Designing a minibinder against Corynebacterium crossover junction endodeoxyribonuclease RusA

Target sequence: MTAPTTTPLLDCFIPGVPATQGSKRHVGNGRLVEMDKKLPTWRETIRLICRTKYKGEPIDAPVFVSVTFYLDRPKRPKFDRPATPGDLDKYMRALGDGLTGVVLKDDARIVHWDARKEYAPDSHMTGAHVTVKNAA

Starting binder: QNPDLSPAQREHRERVREVSRNAIRGVLYNSLRDAGGSPEGYRELVARPAEEQIRLIADRLDTSEEVVREHFEEFAAQQ

Co-folded model of the target and the binder:
Amino acid sequence: MTAPTTTPLLDCFIPGVPATQGSKRHVGNGRLVEMDKKLPTWRETIRLICRTKYKGEPIDAPVFVSVTFYLDRPKRPKFDRPATPGDLDKYMRALGDGLTGVVLKDDARIVHWDARKEYAPDSHMTGAHVTVKNAA
Amino acid sequence: QNPDLSPAQREHRERVREVSRNAIRGVLYNSLRDAGGSPEGYRELVARPAEEQIRLIADRLDTSEEVVREHFEEFAAQQ
């Protein structure tokens, strides 16, 4: 296969500071709160950008999601890639939740993830590059 | 401009401002990507008159130019 066979259902860059979802802290009385304080901002950014890029009914079909999370680079990184606090699957969880109700009817429709963490080339380019395709 | 805001209200207001800046950057960048543009094209887009950029952003975000203008000055200062 030497040429693209389908156009992505979504292909966009979501700028901002990616945040994780699902790391919770007990605050008493059985209550849990998200530890990443940047999650509300990040999720709202996902929703706003995706609304500018996807206008139809949320997709109710199997999809593949491909994503690169571009994280802020420290001055002295320990590794060439961000093997740092902030688990990849928790970044994926935040994205899946942000896509739900906007692009996807339910993030259960995601049958395949292709996901990675990378350092952004500069601090203005942190965010996520997201592609959504039919699982055909 | 409300010095009587609670700490929680100030935090919420700052979050809205950050989301707005991210949304502006996203609209401009994705508009360039949709047109097949290059990094040079992005620099040219952000160099256009502020009112031209504000109109594009307001259209894409489906909001008023006044709302976009409210946050645009801060975004532009960070570019």

Every structure and every effect on binding described here comes from computation, not from experiment.

1. Q: How does R15T+E65Q compare with the starting binder? A: It ranks higher and becomes the incumbent, the design that swaps build on until another outranks it. In binder helix 1, the shorter Thr15 keeps arginine's contact with target Thr41 but loses Pro40, while binder Glu18 gains a salt bridge to target Lys38. Position 65, in helix 4, has no lasting contact either way. Neither swap can be credited alone.

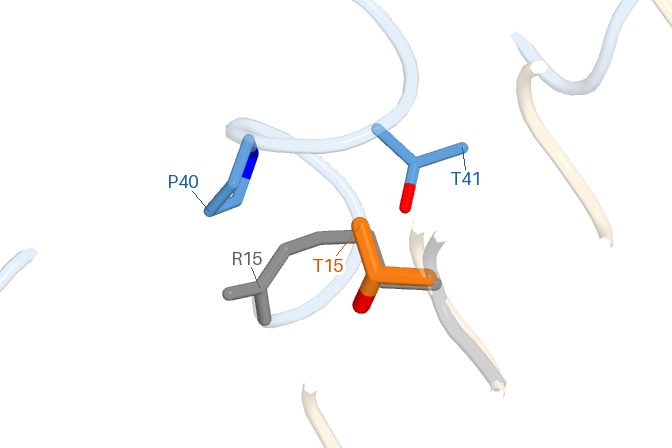
R15T beside target Pro40 and Thr41, with the old side chain gray, the new one orange and target residues blue. The close-ups each come from a single predicted structure, whose polar contacts are dashed; the discussion ignores those that don't recur across predictions.

2. Q: What does E18N+G26A do in helix 1? A: It ranks far lower. Asn18 loses the bridge to target Lys38 and only grazes Thr41. Ala26 presses against target Pro15 and Ile49, which glycine hardly reaches, so a methyl group may crowd that spot.

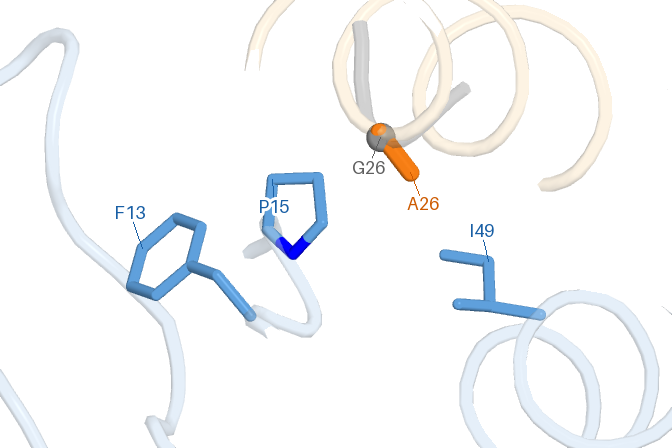
G26A beside target Phe13, Pro15 and Ile49.

3. Q: How does I24Y+N30Y+R43A fare? A: It ranks far worse, and the binder cannot be placed reliably. Of the replaced residues, only Asn30 steadily engages the target, touching Cys12 and hydrogen-bonding to the Phe13 backbone. That makes its swap a suspect, though an unproven one.

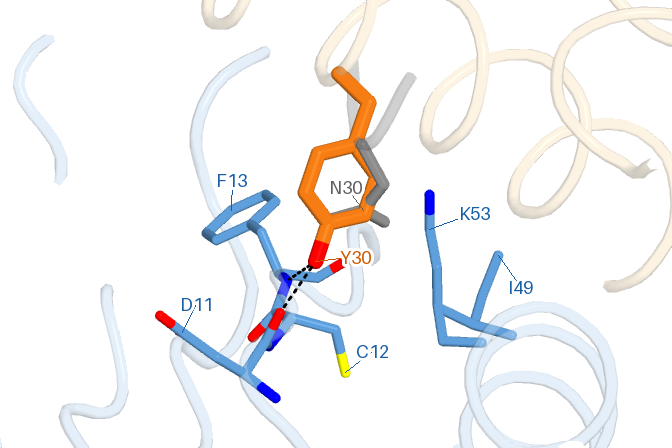
N30Y among target Asp11, Cys12, Phe13, Ile49 and Lys53.

4. Q: What about N30Y+Q53L? A: Predicted affinity is much lower. Tyr30 keeps the backbone hydrogen bond and adds packing against target Phe13 and Lys53, and Leu53 in binder helix 3 reaches target Thr52. However, the binder shifts: helix 3 gains salt bridges while Thr15 and Glu18 lose their hold around target Thr41 and Lys38, possibly a poor trade.

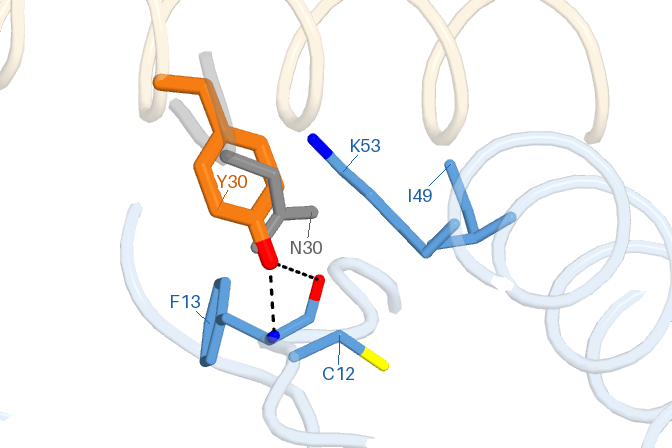
N30Y with target Cys12, Phe13, Ile49 and Lys53.

5. Q: Where does Y29R+Q78H rank? A: Far lower, with no dependable binding arrangement. The incumbent's Tyr29 rests against target Phe13 and Met125, whereas its Gln78 only brushes target His124. Putting a charge on that hydrophobic patch is the likelier problem.

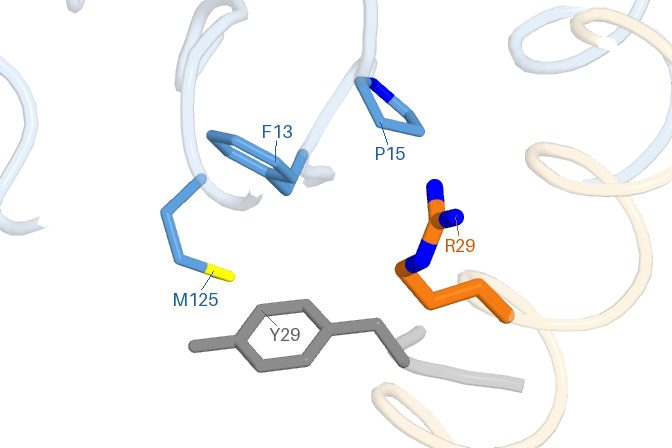
Y29R laid onto the earlier design's pose, near target Phe13, Pro15 and Met125.

6. Q: What comes of G26A+N30Y? A: The pair is computed to be strongly unfavorable, and its placement is uncertain. Both swaps add bulk to the helix face that meets target Phe13 and Pro15, so crowding is plausible, but there are no reliable new contacts to confirm it.

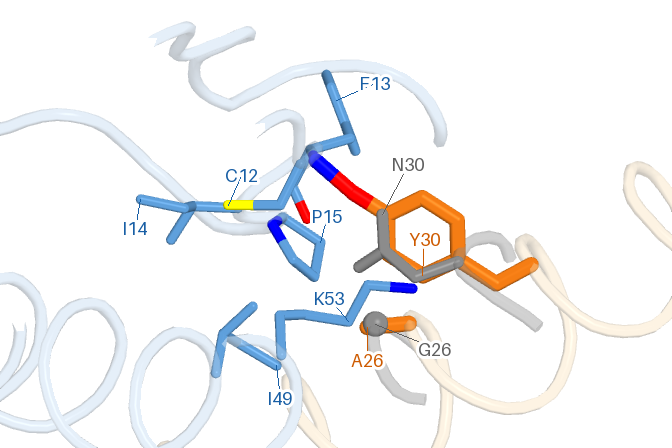
G26A+N30Y near target Cys12, Phe13, Pro15, Ile49 and Lys53.

7. Q: How does D34G+Q78M compare? A: It ranks lower. Gly34 gives up aspartate's salt bridge to target Lys53, and binder Arg33 loses its links to target Asp11 and His129. Binder Asn22 also leaves target Pro15, while Met78 stays peripheral. These losses seem to outweigh a new contact between binder Tyr42 and target Met125.

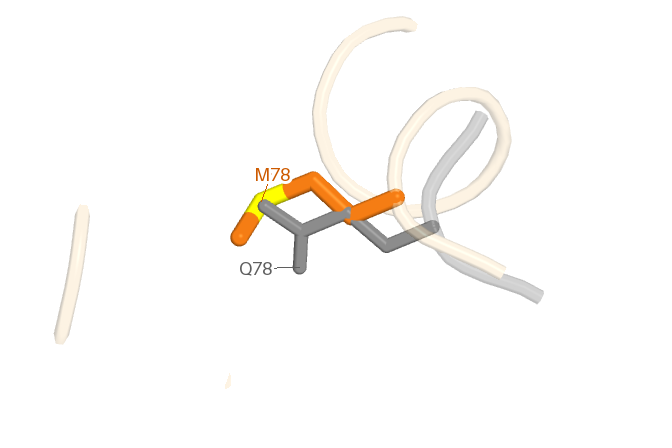
Q78M, with no target residue close enough to draw.

8. Q: What is the effect of E18D+L61T? A: It underperforms badly in silico. Asp18 keeps the negative charge but, with its shorter reach, misses target Lys38 and only skims Thr41. Thr61 loses leucine's faint touch on target Thr52. Either swap could be responsible.

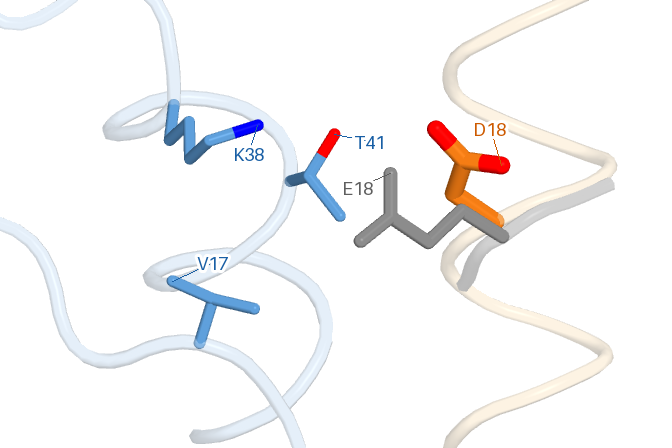
E18D beside target Val17, Lys38 and Thr41.

9. Q: And E18N+Q53L? A: It ranks better and becomes the incumbent. Asn18 again loses the bridge to target Lys38, and Leu53, like the glutamine before it, has no consistent partner, so the contacts do not explain the gain. The bridge appears dispensable, which turns suspicion toward G26A in round 2.

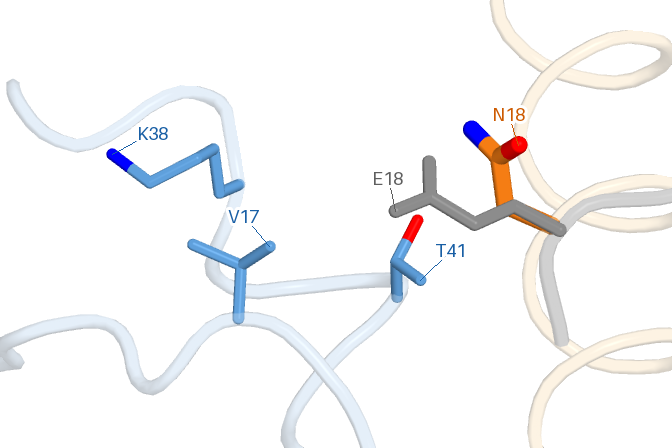
E18N beside target Val17, Lys38 and Thr41.

10. Q: How does V19Q+N22E+R33W turn out? A: It ranks far worse and yields no trustworthy placement. Three contact sites change together: Val19 against target Thr41 and Glu44, Asn22 hydrogen-bonded to target Thr45, and Arg33 paired with target Asp11 and His129. Their separate costs are unknown.

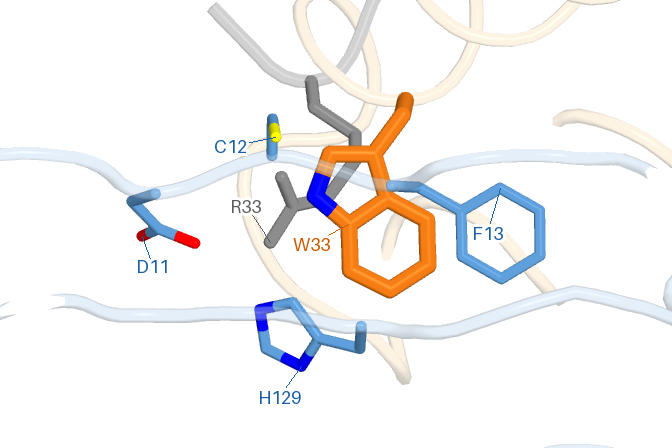
R33W with target Asp11, Cys12, Phe13 and His129.

11. Q: What happens with A23S+I24Y+L32K? A: Predicted affinity is higher, and all three swaps carry forward. Ser23 lightly meets target Leu48 and Ile49, as alanine does, and also Thr45. Positions 24 and 32 stay off the interface. The benefit may be indirect: in helix 3, binder Glu52 now bridges to target Lys55 and binder Leu53 settles against target Leu48 and Thr52, although binder Thr15 loses its contact.

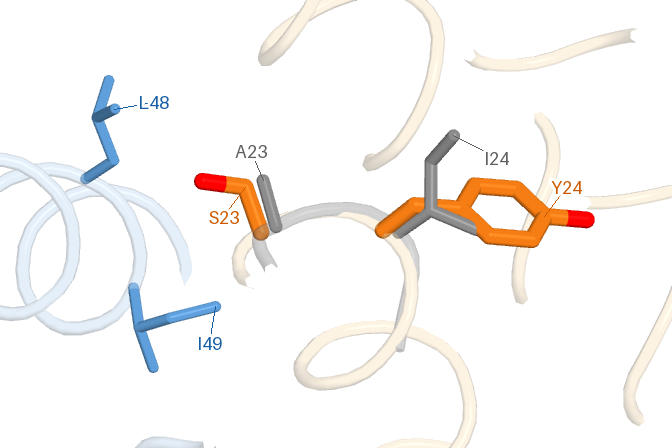
A23S+I24Y shown with target Leu48 and Ile49.

12. Q: Where does Y29E+D34Y stand? A: It ranks worse than the incumbent. Glu29 still meets target Phe13 but not Met125, and Tyr34 forfeits the salt bridge to target Lys53 without finding another partner. Both losses plausibly contribute.

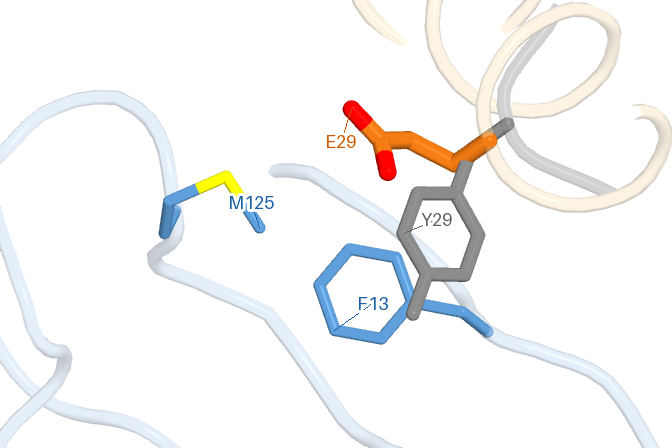
Y29E beside target Phe13 and Met125.

13. Q: What does Y29K+K32F give? A: A much lower predicted affinity. Lys29 likewise retains target Phe13 and loses Met125, while Phe32 makes no lasting contact. Charges of either sign at position 29 accompany setbacks, suggesting that this patch prefers a broad aromatic ring.

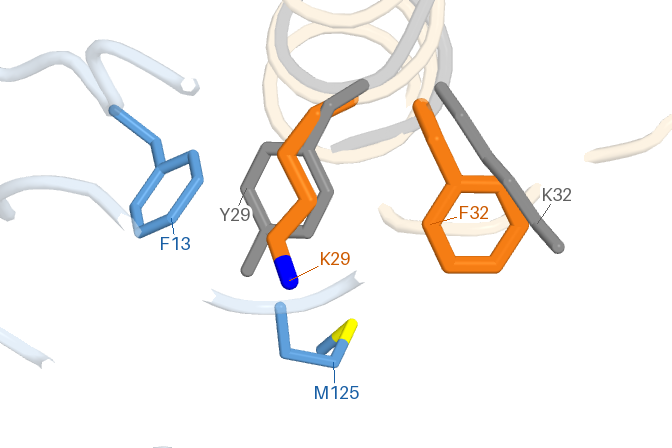
Y29K+K32F shown with target Phe13 and Met125.

14. Q: How does N22L+R25D+L53F perform? A: It is computed to be highly unfavorable. Leu22 touches target Gly16 and Thr45 but cannot make asparagine's hydrogen bond to the threonine. Asp25 loses arginine's packing against target Pro15 and its bond to the His124 backbone. Phe53 keeps leucine's partners, so the helix 1 swaps look more responsible.

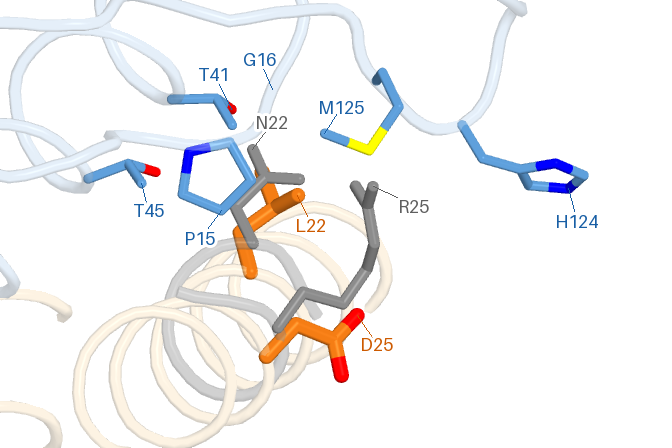
N22L+R25D near target Pro15, Gly16, Thr45 and His124.

15. Q: What is the result of S23V+N30Y? A: It outperforms the incumbent in silico and replaces it. Val23 turns serine's light touch on target Leu48 into hydrophobic packing. Tyr30 keeps the bond to the target's Phe13 backbone and the Lys53 contact, while trading packing against Cys12 for Phe13. Binder Asn18, Asn22 and Arg60 gain contacts as binder Arg33 and Asp34 lose their salt bridges. Given rounds 3, 4 and 6, tyrosine's value seems to depend on the surrounding sequence.

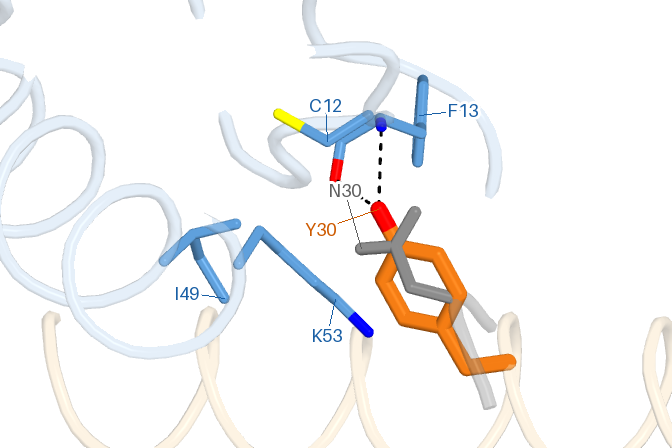
N30Y beside target Cys12, Phe13, Ile49 and Lys53.

16. Q: How does Y30R+E52G fare? A: It ranks far lower. Arg30 loses tyrosine's hold on target Phe13 and brings a positive charge near Lys53, while Gly52 removes the salt bridge to target Lys55. Both probably worsen the charge match, and new packing of binder Leu56 against target Leu48 and Arg51 does not compensate.

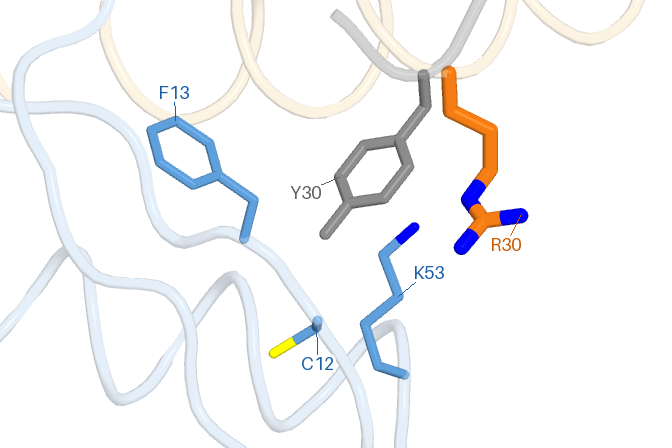
Y30R with target Cys12, Phe13 and Lys53.

17. Q: What about N22T+R60M? A: It underperforms by a wide margin in silico. The shorter Thr22 loses the hydrogen bond to target Thr45. Met60 escapes arginine's like-charge encounter with target Arg47 and lies against Arg47, Leu48 and Arg51, but sacrifices the Glu44 salt bridge. The binder also shifts, and its Val23, Arg25 and Tyr29 lose packing, which may add to the cost.

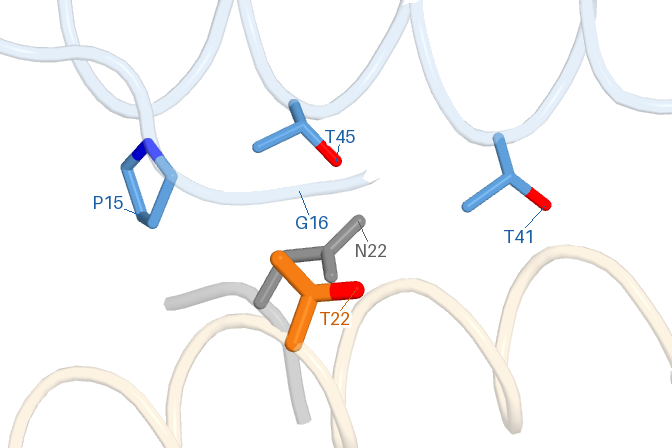
N22T among target Pro15, Gly16, Thr41 and Thr45.

18. Q: Where does V19L+Y30F rank? A: Far worse, with no reliable bound arrangement. Leu19 enlarges a side chain that sits against target Thr41, and Phe30 removes the hydroxyl from the ring beside target Phe13 and Lys53. The contacts cannot show which modest change matters.

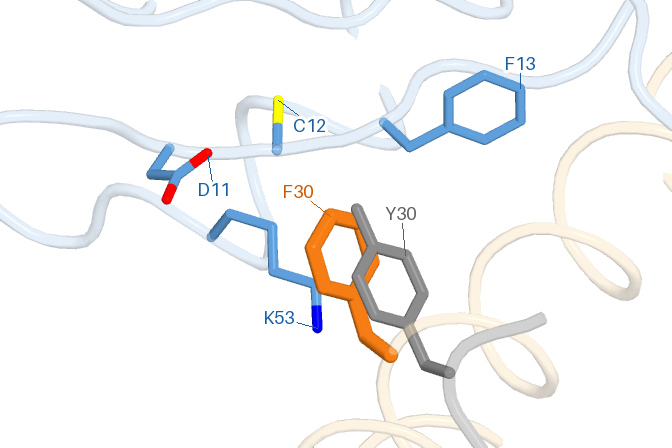
Y30F with target Asp11, Cys12, Phe13 and Lys53.

19. Q: What does R25N+Y30L+L56V do? A: Predicted affinity is far lower. Asn25 loses arginine's hydrogen bonds to target His124 and Thr126, and Leu30 disengages from target Phe13 and Lys53, probably because both are too short. Val56 gains packing against target Leu48 and Thr52, but binder Val23 loses its own contact with that leucine.

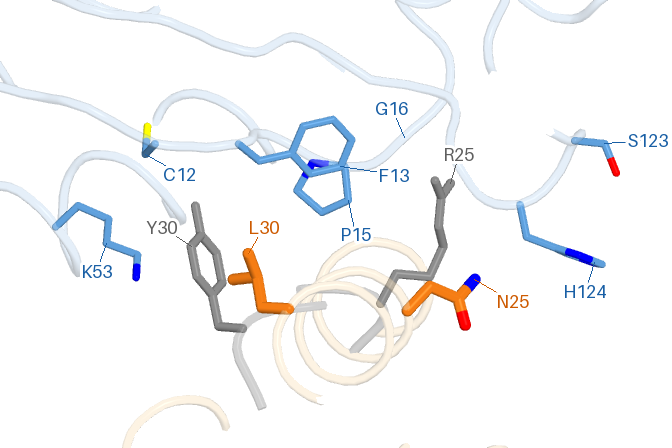
R25N+Y30L near target Phe13, Pro15, Lys53 and His124.

The best design is the incumbent from round 15, R15T+E18N+A23V+I24Y+N30Y+L32K+Q53L+E65Q. It ranks far higher than the starting binder, and its interface is predicted with confidence.

Final binder: QNPDLSPAQREHRETVRNVSRNVYRGVLYYSKRDAGGSPEGYRELVARPAEELIRLIADRLDTSQEVVREHFEEFAAQQ

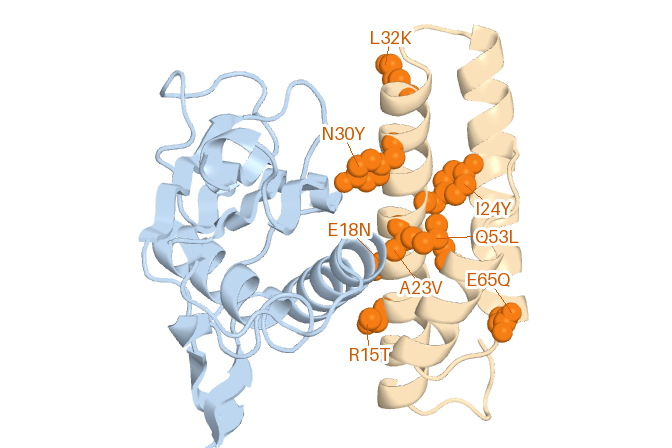
The final complex, with the target pale blue, the binder pale orange and side chains that differ from the start as orange spheres.

The predictions favor an interface led by binder helix 1. Its polar anchors are Asn22, whose amide hydrogen-bonds to target Thr45, and Arg25, long enough to reach target His124 and Thr126. Aromatic Tyr29 covers target Phe13 and Met125. At position 30, either asparagine or tyrosine bonds to the target's Phe13 backbone, with tyrosine favored only in the later design alongside Val23. Asn18 and compact Val19 meet target Thr41.

Helix 3 supplies hydrophobic packing and complementary charges. Binder Ile57 joins Val23 against target Leu48, binder Glu52 pairs with target Lys55, and binder Arg60 bridges to target Glu44, which binder Leu61 also contacts.

The predictions disfavor variants with a charge at position 29, a replacement for Asn22, a short side chain at 25, alanine at 26, or arginine, leucine or phenylalanine at 30. Salt bridges from positions 18, 33 and 34 appear expendable when other changes compensate. Because every round combines swaps, each of these single-position preferences remains an inference.